# Mutating an antibody Fv against Ferrimicrobium pyridoxamine 5'-phosphate oxidase

Target sequence, from Ferrimicrobium pyridoxamine 5'-phosphate oxidase: MENSEIIKAVSSSRHGLLATITRNGAVHTVLVNPFWEDSHNAIAVFSRRKSQKVTNLLARTAATLTLIDGSKYFAMIGDATVVDDPAVVTDCFAAFAGKYNRVPAQADDRVVIFVTVERTLGVPF

Starting Fv, with its heavy (H:) and light (L:) chains each numbered sequentially: VH: EVQLVQSGAEVKKPGESLKISCKGSGYTNTYYVDGWVRQMPGKGLEWMGYIAEEISLIRYSEKFKVQVTISADKSISTAYLQWSSLKASDTAMYYCARISFGEGPNVERAVWGQGTLVTVSS VL: DIVMTQTPLSLSVTPGQPASISCRSSQSLVDFDGDNYLHWYLQKPGQSPQLLIYEASNRASGVPDRFSGSGSGTDFTLKISRVEAEDVGVYYCMQFFYSPFTFGQGTKVEIK

Predicted starting complex, target first:
């Protein structure tokens, strides 16, 4: 599993699916806007603290980020950490703006989710 | 309370350069951009571009990208709009606007300057 | 660029009557967390624009409760429940979801 392949796949202009585990053991999957964050050497996702994906991750850190393009897929399986420090959240804005050509809203409950990849399925594209 | 104070009205001739300013005051602890908006006489508002100095990001509307330069001096809390060579068609009111991305009871989501009238005529 | 379309472009209202202004975006302005990146402004005659409604539905500080905003994604509405003389001016919607930010054409509100 090479960082360069992960960075390339995440830096492509497309949405991702983030899977997390509910307290009852069910899989929760939602669309997210993933991006690579150089200063933290991690995949990042902005979210709100009160969102279900964040609630899930505060209880269980298991997470899978999947990219899909037609019949191709690339799944990045590992753990995610929720960070609510305003300084860390602000550090991530430039990378997000560079990829998505927009500025994220900053809310009182804005957090960043950092995804650490342990293994992959499929082929990066 | 955030306030934006713009430099005074300008009367110029075609071909002259011009740099107008927008000075912010008041404490801001949220992420924001400082933008420039043109309003031609009798017309609506046109977004020209913005600077987010904190993350070293400048974005232009395509219409204005080669016509003006946006910059800032963070040490004096001032954003700038600059022409290298004015045209008569640049005659307009120019506003600065700060768009803030924070939440909370005291966040001012948008603040506007008073405007700078630029008149370009022979 | 995102095109913002306001209707009507002009509105003449009897004092005390309601007014409604539509703003439509050529692309969705809602993110995956449900936040809408749209502001409403009023520019009174001879003045700078002033923020009325932020993020589609929230009144700015000091804005009377006769103003309300609604909508999500591509369709947004500003309502004035009872128009007063001080409400005269040009109303603009602005998207700030994608760069460059863009305004609607403006809706001029007059008292008849």
């Amino acid at each position: 599993m090479e960082n360069s392949e992960i960075i390339k796949a995440v830096s492509s202009s497309r949405h991702g699916l983030l899977a997390t585990i509910t307290r009852n053991g069910a899989v929760h999957t939602v669309l997210v806007n993933p991006f690579w964050e150089d200063s933290h050497n991690a995949i990042a996702v902005f979210s709100r603290r009160k969102s279900q994906k964040v609630t899930n991750l505060l209880a269980r850190t298991a997470a899978t980020l999947t990219l899909i393009d037609g019949s191709k897929y690339f799944a990045m399986i590992g753990d995610a950490t929720v960070v609510d420090d305003p300084a860390v959240v602000t550090d991530c804005f430039a990378a997000f703006a560079g990829k998505y050509n927009r500025v994220p809203a900053q809310a009182d409950d804005r957090v960043v989710i950092f995804v650490t990849v342990e293994r992959t399925l499929g082929v990066p594209f | 309370e955030v306030q934006l104070v713009q430099s005074g009205a300008e009367v110029k001739k075609p071909g002259e350069s011009l740099k107008i300013s927008c000075k912010g005051s008041g404490y801001t602890n949220t992420y924001y951009v400082d933008g420039w908006v043109r309003q031609m006489p009798g017309k609506g508002l046109e977004w020209m571009g913005y600077i987010a100095e904190e993350i070293s990001l400048i974005r232009y509307s395509e219409k204005f990208k080669v016509q003006v330069t946006i910059s800032a001096d963070k040490s004096i809390s001032t954003a700038y709009l600059q022409w290298s060579s004015l045209k008569a068609s640049d005659t307009a009111m120019y506003y600065c606007a700060r768009i803030s991305f924070g939440e909370g009871p005291n966040v001012e989501r948008a603040v506007w300057g008073q405007g700078t009238l630029v008149t370009v005529s022979s | 660029d995102i095109v913002m379309t306001q209707t009507p472009l002009s509105l003449s209202v009897t004092p005390g009557q309601p007014a409604s202004i539509s703003c439509r975006s050529s692309q969705s302005l809602v993110d995956f967390d449900g936040d809408n990146y749209l502001h409403w402004y009023l520019q009174k005659p001879g003045q700078s624009p002033q923020l009325l409604i932020y993020e589609a539905s929230n009144r700015a500080s000091g804005v009377p409760d006769r103003f309300s905003g609604s909508g999500s994604g591509t369709d947004f509405t500003l309502k004035i429940s009872r128009v007063e003389a001080e409400d005269v001016g040009v109303y603009y919607c602005m998207q700030f979801f994608y760069s460059p930010f863009t305004f609607g054409q403006g809706t001029k509100v007059e008292i008849k």

All structures and outcomes here are computed predictions, and real binding may differ.

## Round 1: L:F32→V

For the L:F32→V variant, predicted affinity holds steady. In CDR-L1, L:F32 rests against H15, L31, V32 and N33 of the target, whose residues carry no prefix. Valine keeps hydrophobic L31 and V32, which may be enough, even though some heavy-chain contacts with A94 and Q106 drop away. The starting Fv remains the parent sequence, and only an improvement replaces it.

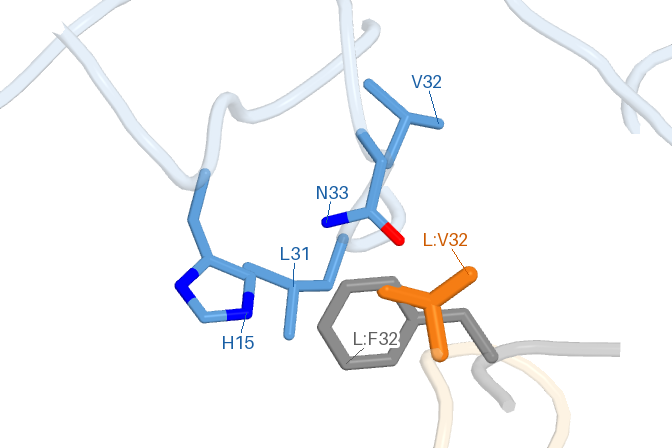
L:F32→V, with the old side chain in gray, the new one in orange, and target H15, L31, V32 and N33 in blue. In every panel, a dashed line is a polar contact in that particular model; some don't hold up in repeat predictions, and the text doesn't count them.

## Round 2: H:L57→D and L:F32→L

After H:L57→D and L:F32→L, the modelled affinity is lower. H:L57, in CDR-H2, only grazes A97, while L:F32 covers the patch around L31 and V32. The variant cannot be placed reliably on the target, and neither mutation can be blamed alone.

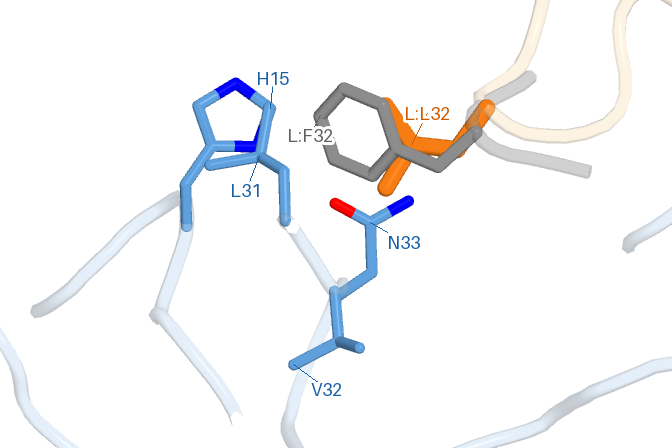
L:F32→L beside target H15, L31, V32 and N33.

## Round 3: L:F32→Y

L:F32→Y is predicted to be indistinguishable from the parent sequence. Tyrosine preserves the ring's packing and adds a hydrogen bond to H15, while H:F101 loses its packing against Q106. The extra hydroxyl brings no evident benefit.

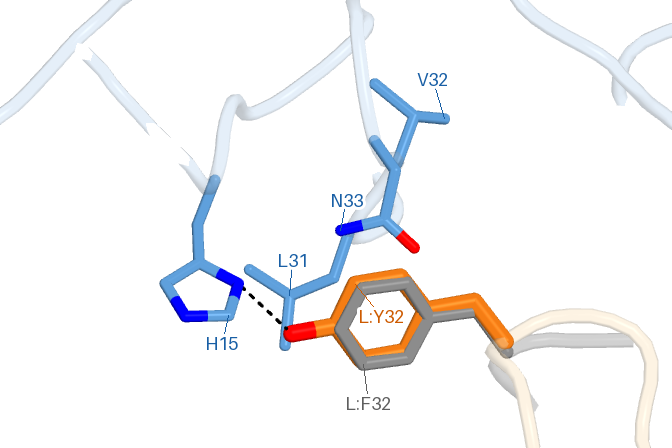
L:F32→Y with target H15, L31, V32 and N33.

## Round 4: L:D33→Y

The L:D33→Y change seems to hurt predicted binding. This CDR-L1 aspartate lies against S47 and R48 and forms salt bridges with K53 and R110. Tyrosine offers that basic cluster bulk without charge, and no dependable binding pose emerges.

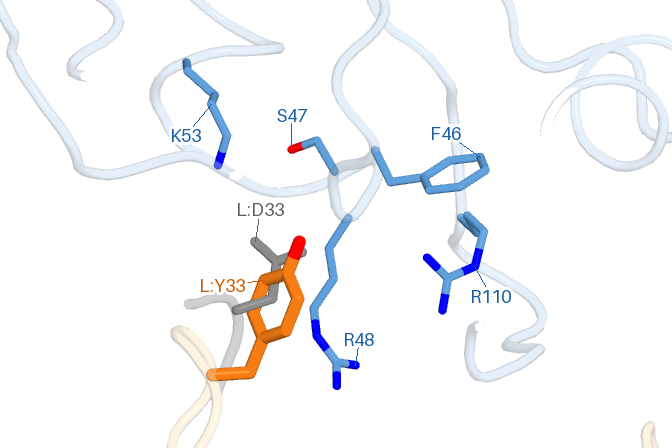
L:D33→Y among target S47, R48, K53 and R110.

## Round 5: L:D33→W

The L:D33→W variant is expected to lose affinity. Tryptophan is larger still and cannot replace the salt bridges to K53 and R110. With its placement uncertain, either crowding or lost charge could be responsible.

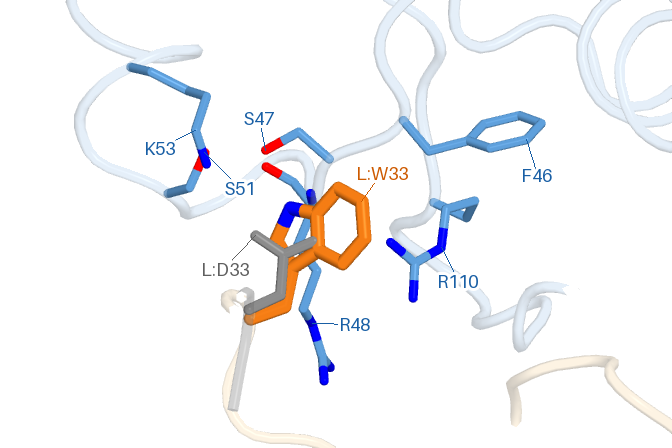
L:D33→W, laid onto the parent's pose, near target S47, R48, K53 and R110.

## Round 6: L:D33→G

For the L:D33→G variant, computed affinity declines, and the complex is again uncertain. Glycine has no side chain to crowd the site, so the missing carboxylate becomes the likelier common cause, although a more flexible loop could contribute.

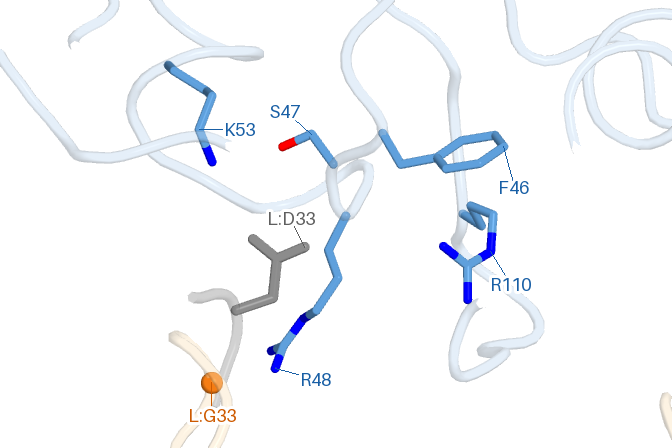
L:D33→G beside target S47, R48, K53 and R110.

## Round 7: L:D31→E

After L:D31→E, the predicted affinity is lower. L:D31 in CDR-L1 only brushes R102 and R110, and glutamate keeps its charge while adding a methylene. The variant has no trustworthy pose, and those faint contacts do not explain the loss.

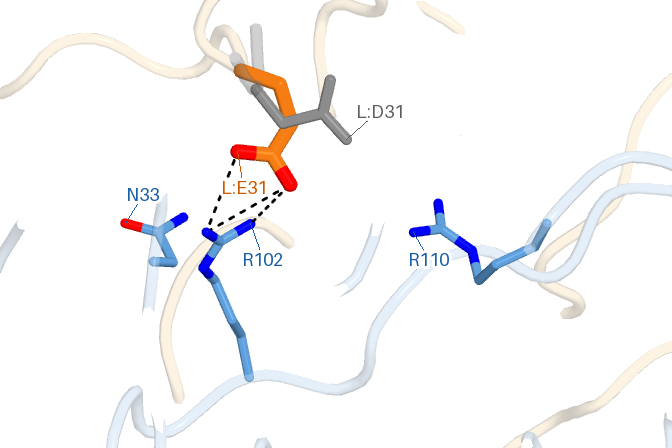
L:D31→E near target N33, R102 and R110.

## Round 8: L:F32→S

L:F32→S is flagged by the prediction as probably looser than the parent sequence. Its contacts cannot be read with confidence, but small, polar serine presumably fails to cover L31 and V32 as phenylalanine, tyrosine and valine do.

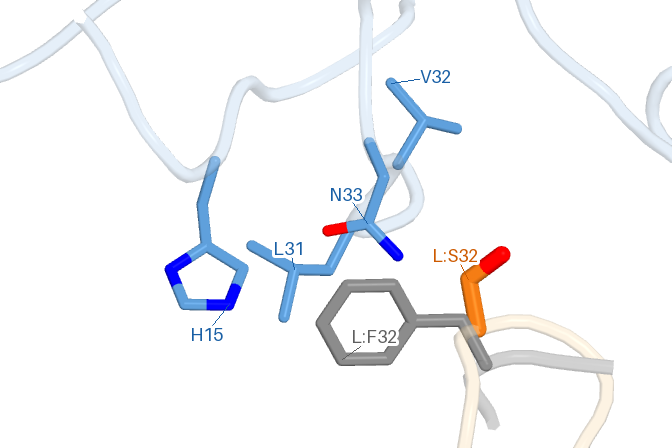
L:F32→S with target H15, L31, V32 and N33.

## Round 9: L:D33→T

The L:D33→T change appears to weaken modelled binding and leaves the pose unresolved. Threonine is close to aspartate in size but neutral. Large, small and similarly sized replacements all fare worse, suggesting that the basic cluster needs the negative charge.

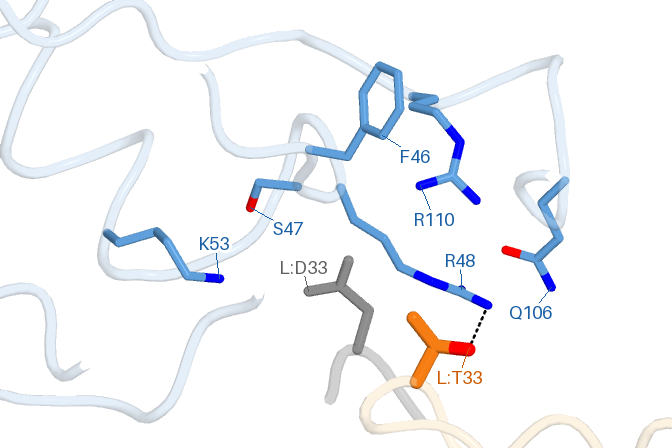
L:D33→T among target S47, R48, K53 and R110.

## Round 10: L:F32→G and L:F97→M

The variant with L:F32→G and L:F97→M is predicted to lose affinity. Glycine removes the side chain covering L31 and V32, while methionine replaces a CDR-L3 ring that leans on R102. No reliable complex results, and this round cannot separate the two effects.

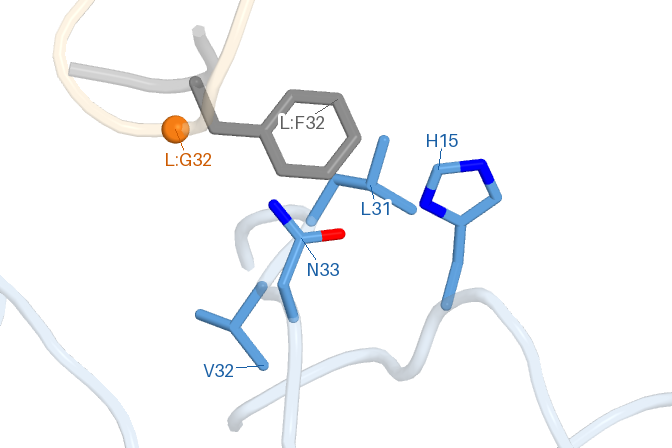
L:F32→G beside target H15, L31, V32 and N33.

## Round 11: L:Y37→W

For the L:Y37→W variant, predicted affinity falls. L:Y37 in CDR-L1 sits against A105 and hydrogen-bonds to its backbone. Tryptophan is bulkier and lacks the hydroxyl, which may spoil that fit, though the pose is too uncertain to tell. The parent sequence is still the starting Fv.

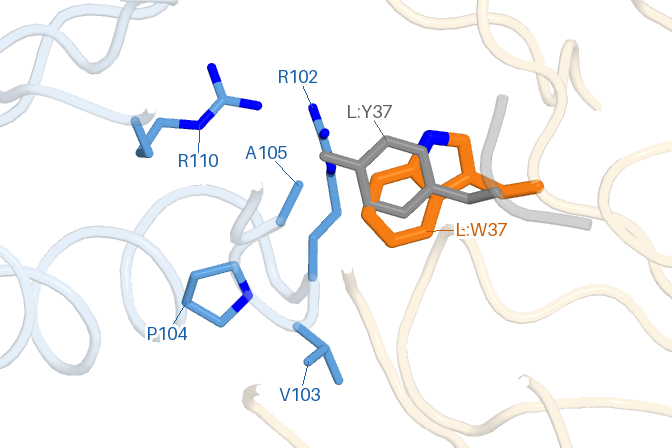
L:Y37→W near target R102, V103, P104, A105 and R110.

## Round 12: H:E103→R and L:Y98→E

After H:E103→R and L:Y98→E, the predicted affinity is much higher. In CDR-H3, H:E103 pairs with R48 and packs against A107 and D108, but it also sits near the like-charged D109. Arginine gives up those contacts and just skims Q106. In CDR-L3, the swap trades tyrosine's packing against R102 for a glutamate salt bridge to R14.

Elsewhere, H:R59 gains a hydrogen bond to N101, H:F101 stops packing against Q106, and L:D35 loses its bridge to R110. Relieved repulsion and the new charge pair are both plausible reasons for the gain, but neither mutation is tested alone. Both enter the parent sequence.

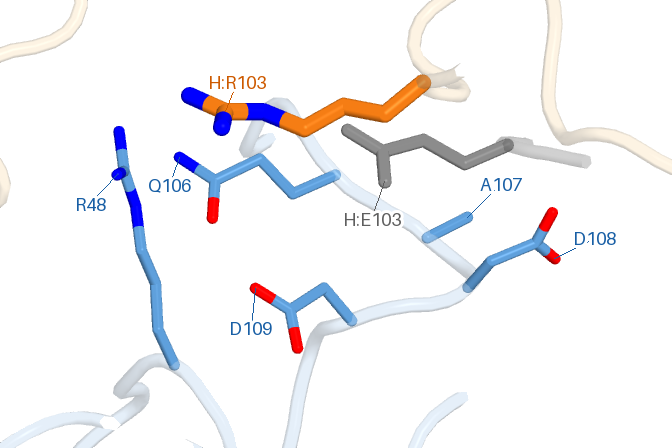
H:E103→R with target R48, Q106, A107, D108 and D109.

## Round 13: L:F97→M

L:F97→M is modelled as probably looser than the new parent sequence. Both side chains touch R102, so the contacts alone do not explain the drop. A flat aromatic ring may suit arginine better than flexible methionine does, and L:F97 stays.

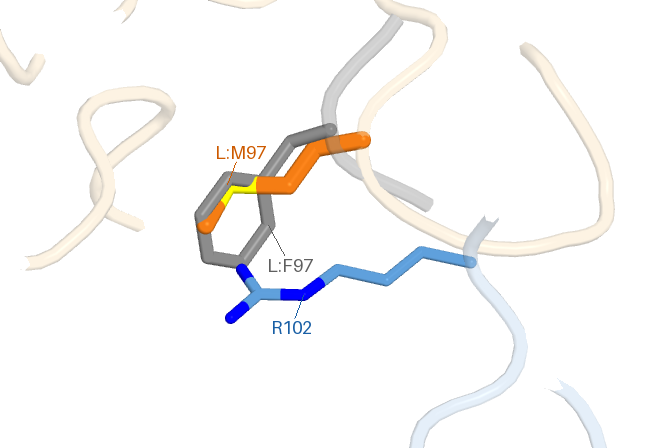
L:F97→M beside target R102.

## Round 14: H:N29→D

The H:N29→D change seems to do nothing to predicted affinity. Neither residue makes a steady target contact from this CDR-H1 position here, so the added charge has no obvious partner. H:N29 is kept.

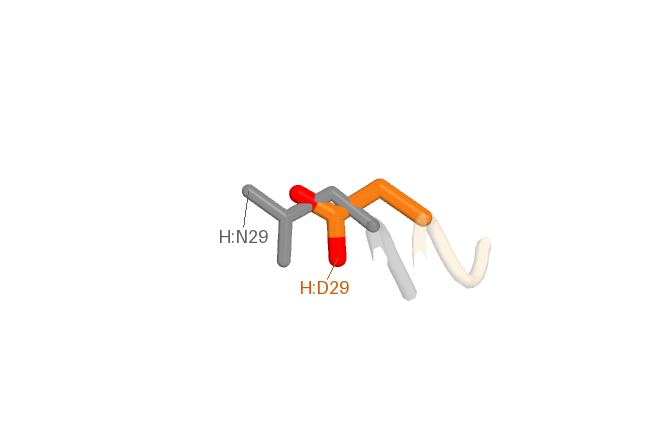
H:N29→D, with no target residue close enough to be drawn.

## Round 15: L:F32→L

The L:F32→L variant is expected to gain affinity. Leucine holds on to L31, V32 and N33 but lets go of H15, and L:D33 loses its bridge to R110. Those losses do not explain a gain, though leucine may simply fit the hydrophobic patch more comfortably.

The same mutation is part of the weaker variant in round 2, which has both H:L57→D and a different parent. This time it joins the parent sequence.

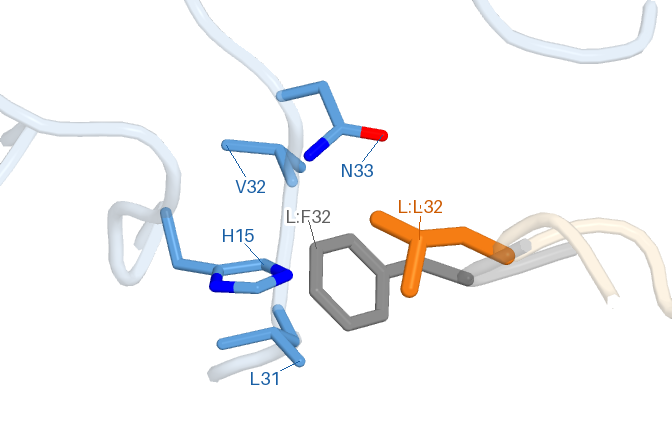
L:F32→L against target H15, L31, V32 and N33.

## Round 16: H:G102→Y

For the H:G102→Y variant, computed affinity improves greatly. In the parent sequence, this CDR-H3 glycine hardly reaches Q106. Tyrosine packs against Q106 and D108 and hydrogen-bonds to D108, apparently using surface that glycine leaves uncovered.

H:Y31 also shifts, exchanging its T90 contacts and a backbone hydrogen bond to Q106 for packing against V103 and a hydrogen bond to the P104 backbone. L:D33 regains its bridge to R110. The mutation is carried forward.

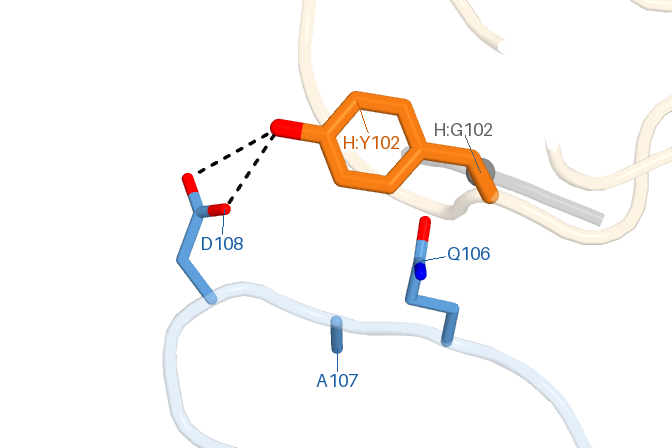
H:G102→Y beside target Q106, A107 and D108.

## Round 17: L:E98→L

After L:E98→L, the modelled affinity is about the same. By now L:E98 lies against R102 rather than pairing with R14, and leucine makes the same contact. The charge therefore looks dispensable in this background, and the parent sequence keeps its glutamate.

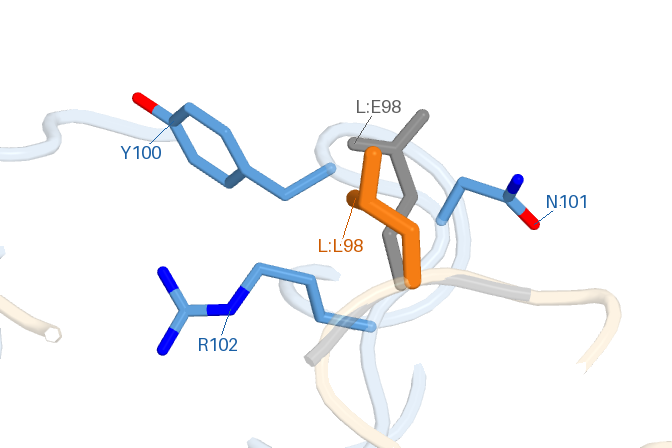
L:E98→L near target Y100, N101 and R102.

## What this target wants from a binder

The best design carries H:G102→Y, H:E103→R, L:F32→L and L:Y98→E. It is predicted to bind far better than the starting Fv, with a confidently modelled interface.

Final sequence: VH: EVQLVQSGAEVKKPGESLKISCKGSGYTNTYYVDGWVRQMPGKGLEWMGYIAEEISLIRYSEKFKVQVTISADKSISTAYLQWSSLKASDTAMYYCARISFYRGPNVERAVWGQGTLVTVSS VL: DIVMTQTPLSLSVTPGQPASISCRSSQSLVDLDGDNYLHWYLQKPGQSPQLLIYEASNRASGVPDRFSGSGSGTDFTLKISRVEAEDVGVYYCMQFFESPFTFGQGTKVEIK

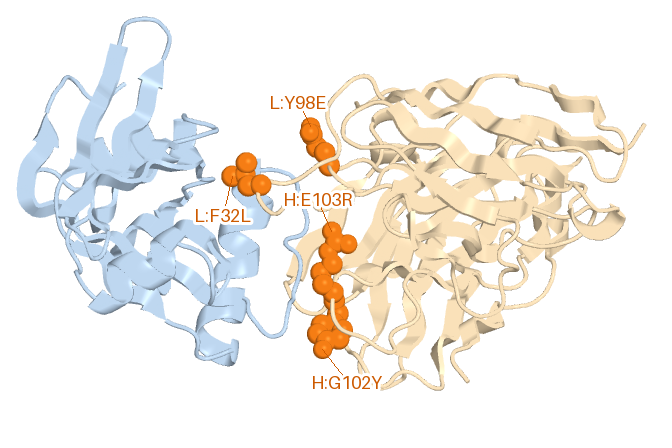
The whole final complex, with the target in pale blue, the binder in pale orange, and side chains that differ from the start as orange spheres.

The predictions favor a binder that follows the target loop from N101 to D108 with aromatic side chains. H:Y31, H:Y50 and H:F101 gather around V103, L:F97 meets R102, and H:Y102 adds packing and a hydrogen bond at D108. H:R59 and L:S99 hydrogen-bond to N101, while H:N29 and the CDR-H3 backbone hold Q106. Next to the loop, H:Y31 and H:I55 cover helical F93.

In CDR-L1, the predictions favor aspartate at L:33, facing R48 and R110, and a hydrophobic side chain at L:32, over L31 and V32. Leucine does best there in the later background, and valine or tyrosine matches phenylalanine in the earlier one. Arginine at H:103 is favored as part of a pair of mutations, possibly because it removes an acid near D109, while L:98 accepts glutamate or leucine.

The predictions argue against neutral residues at L:33, serine at L:32, glutamate at L:31, tryptophan at L:37 and methionine in place of the ring at L:97.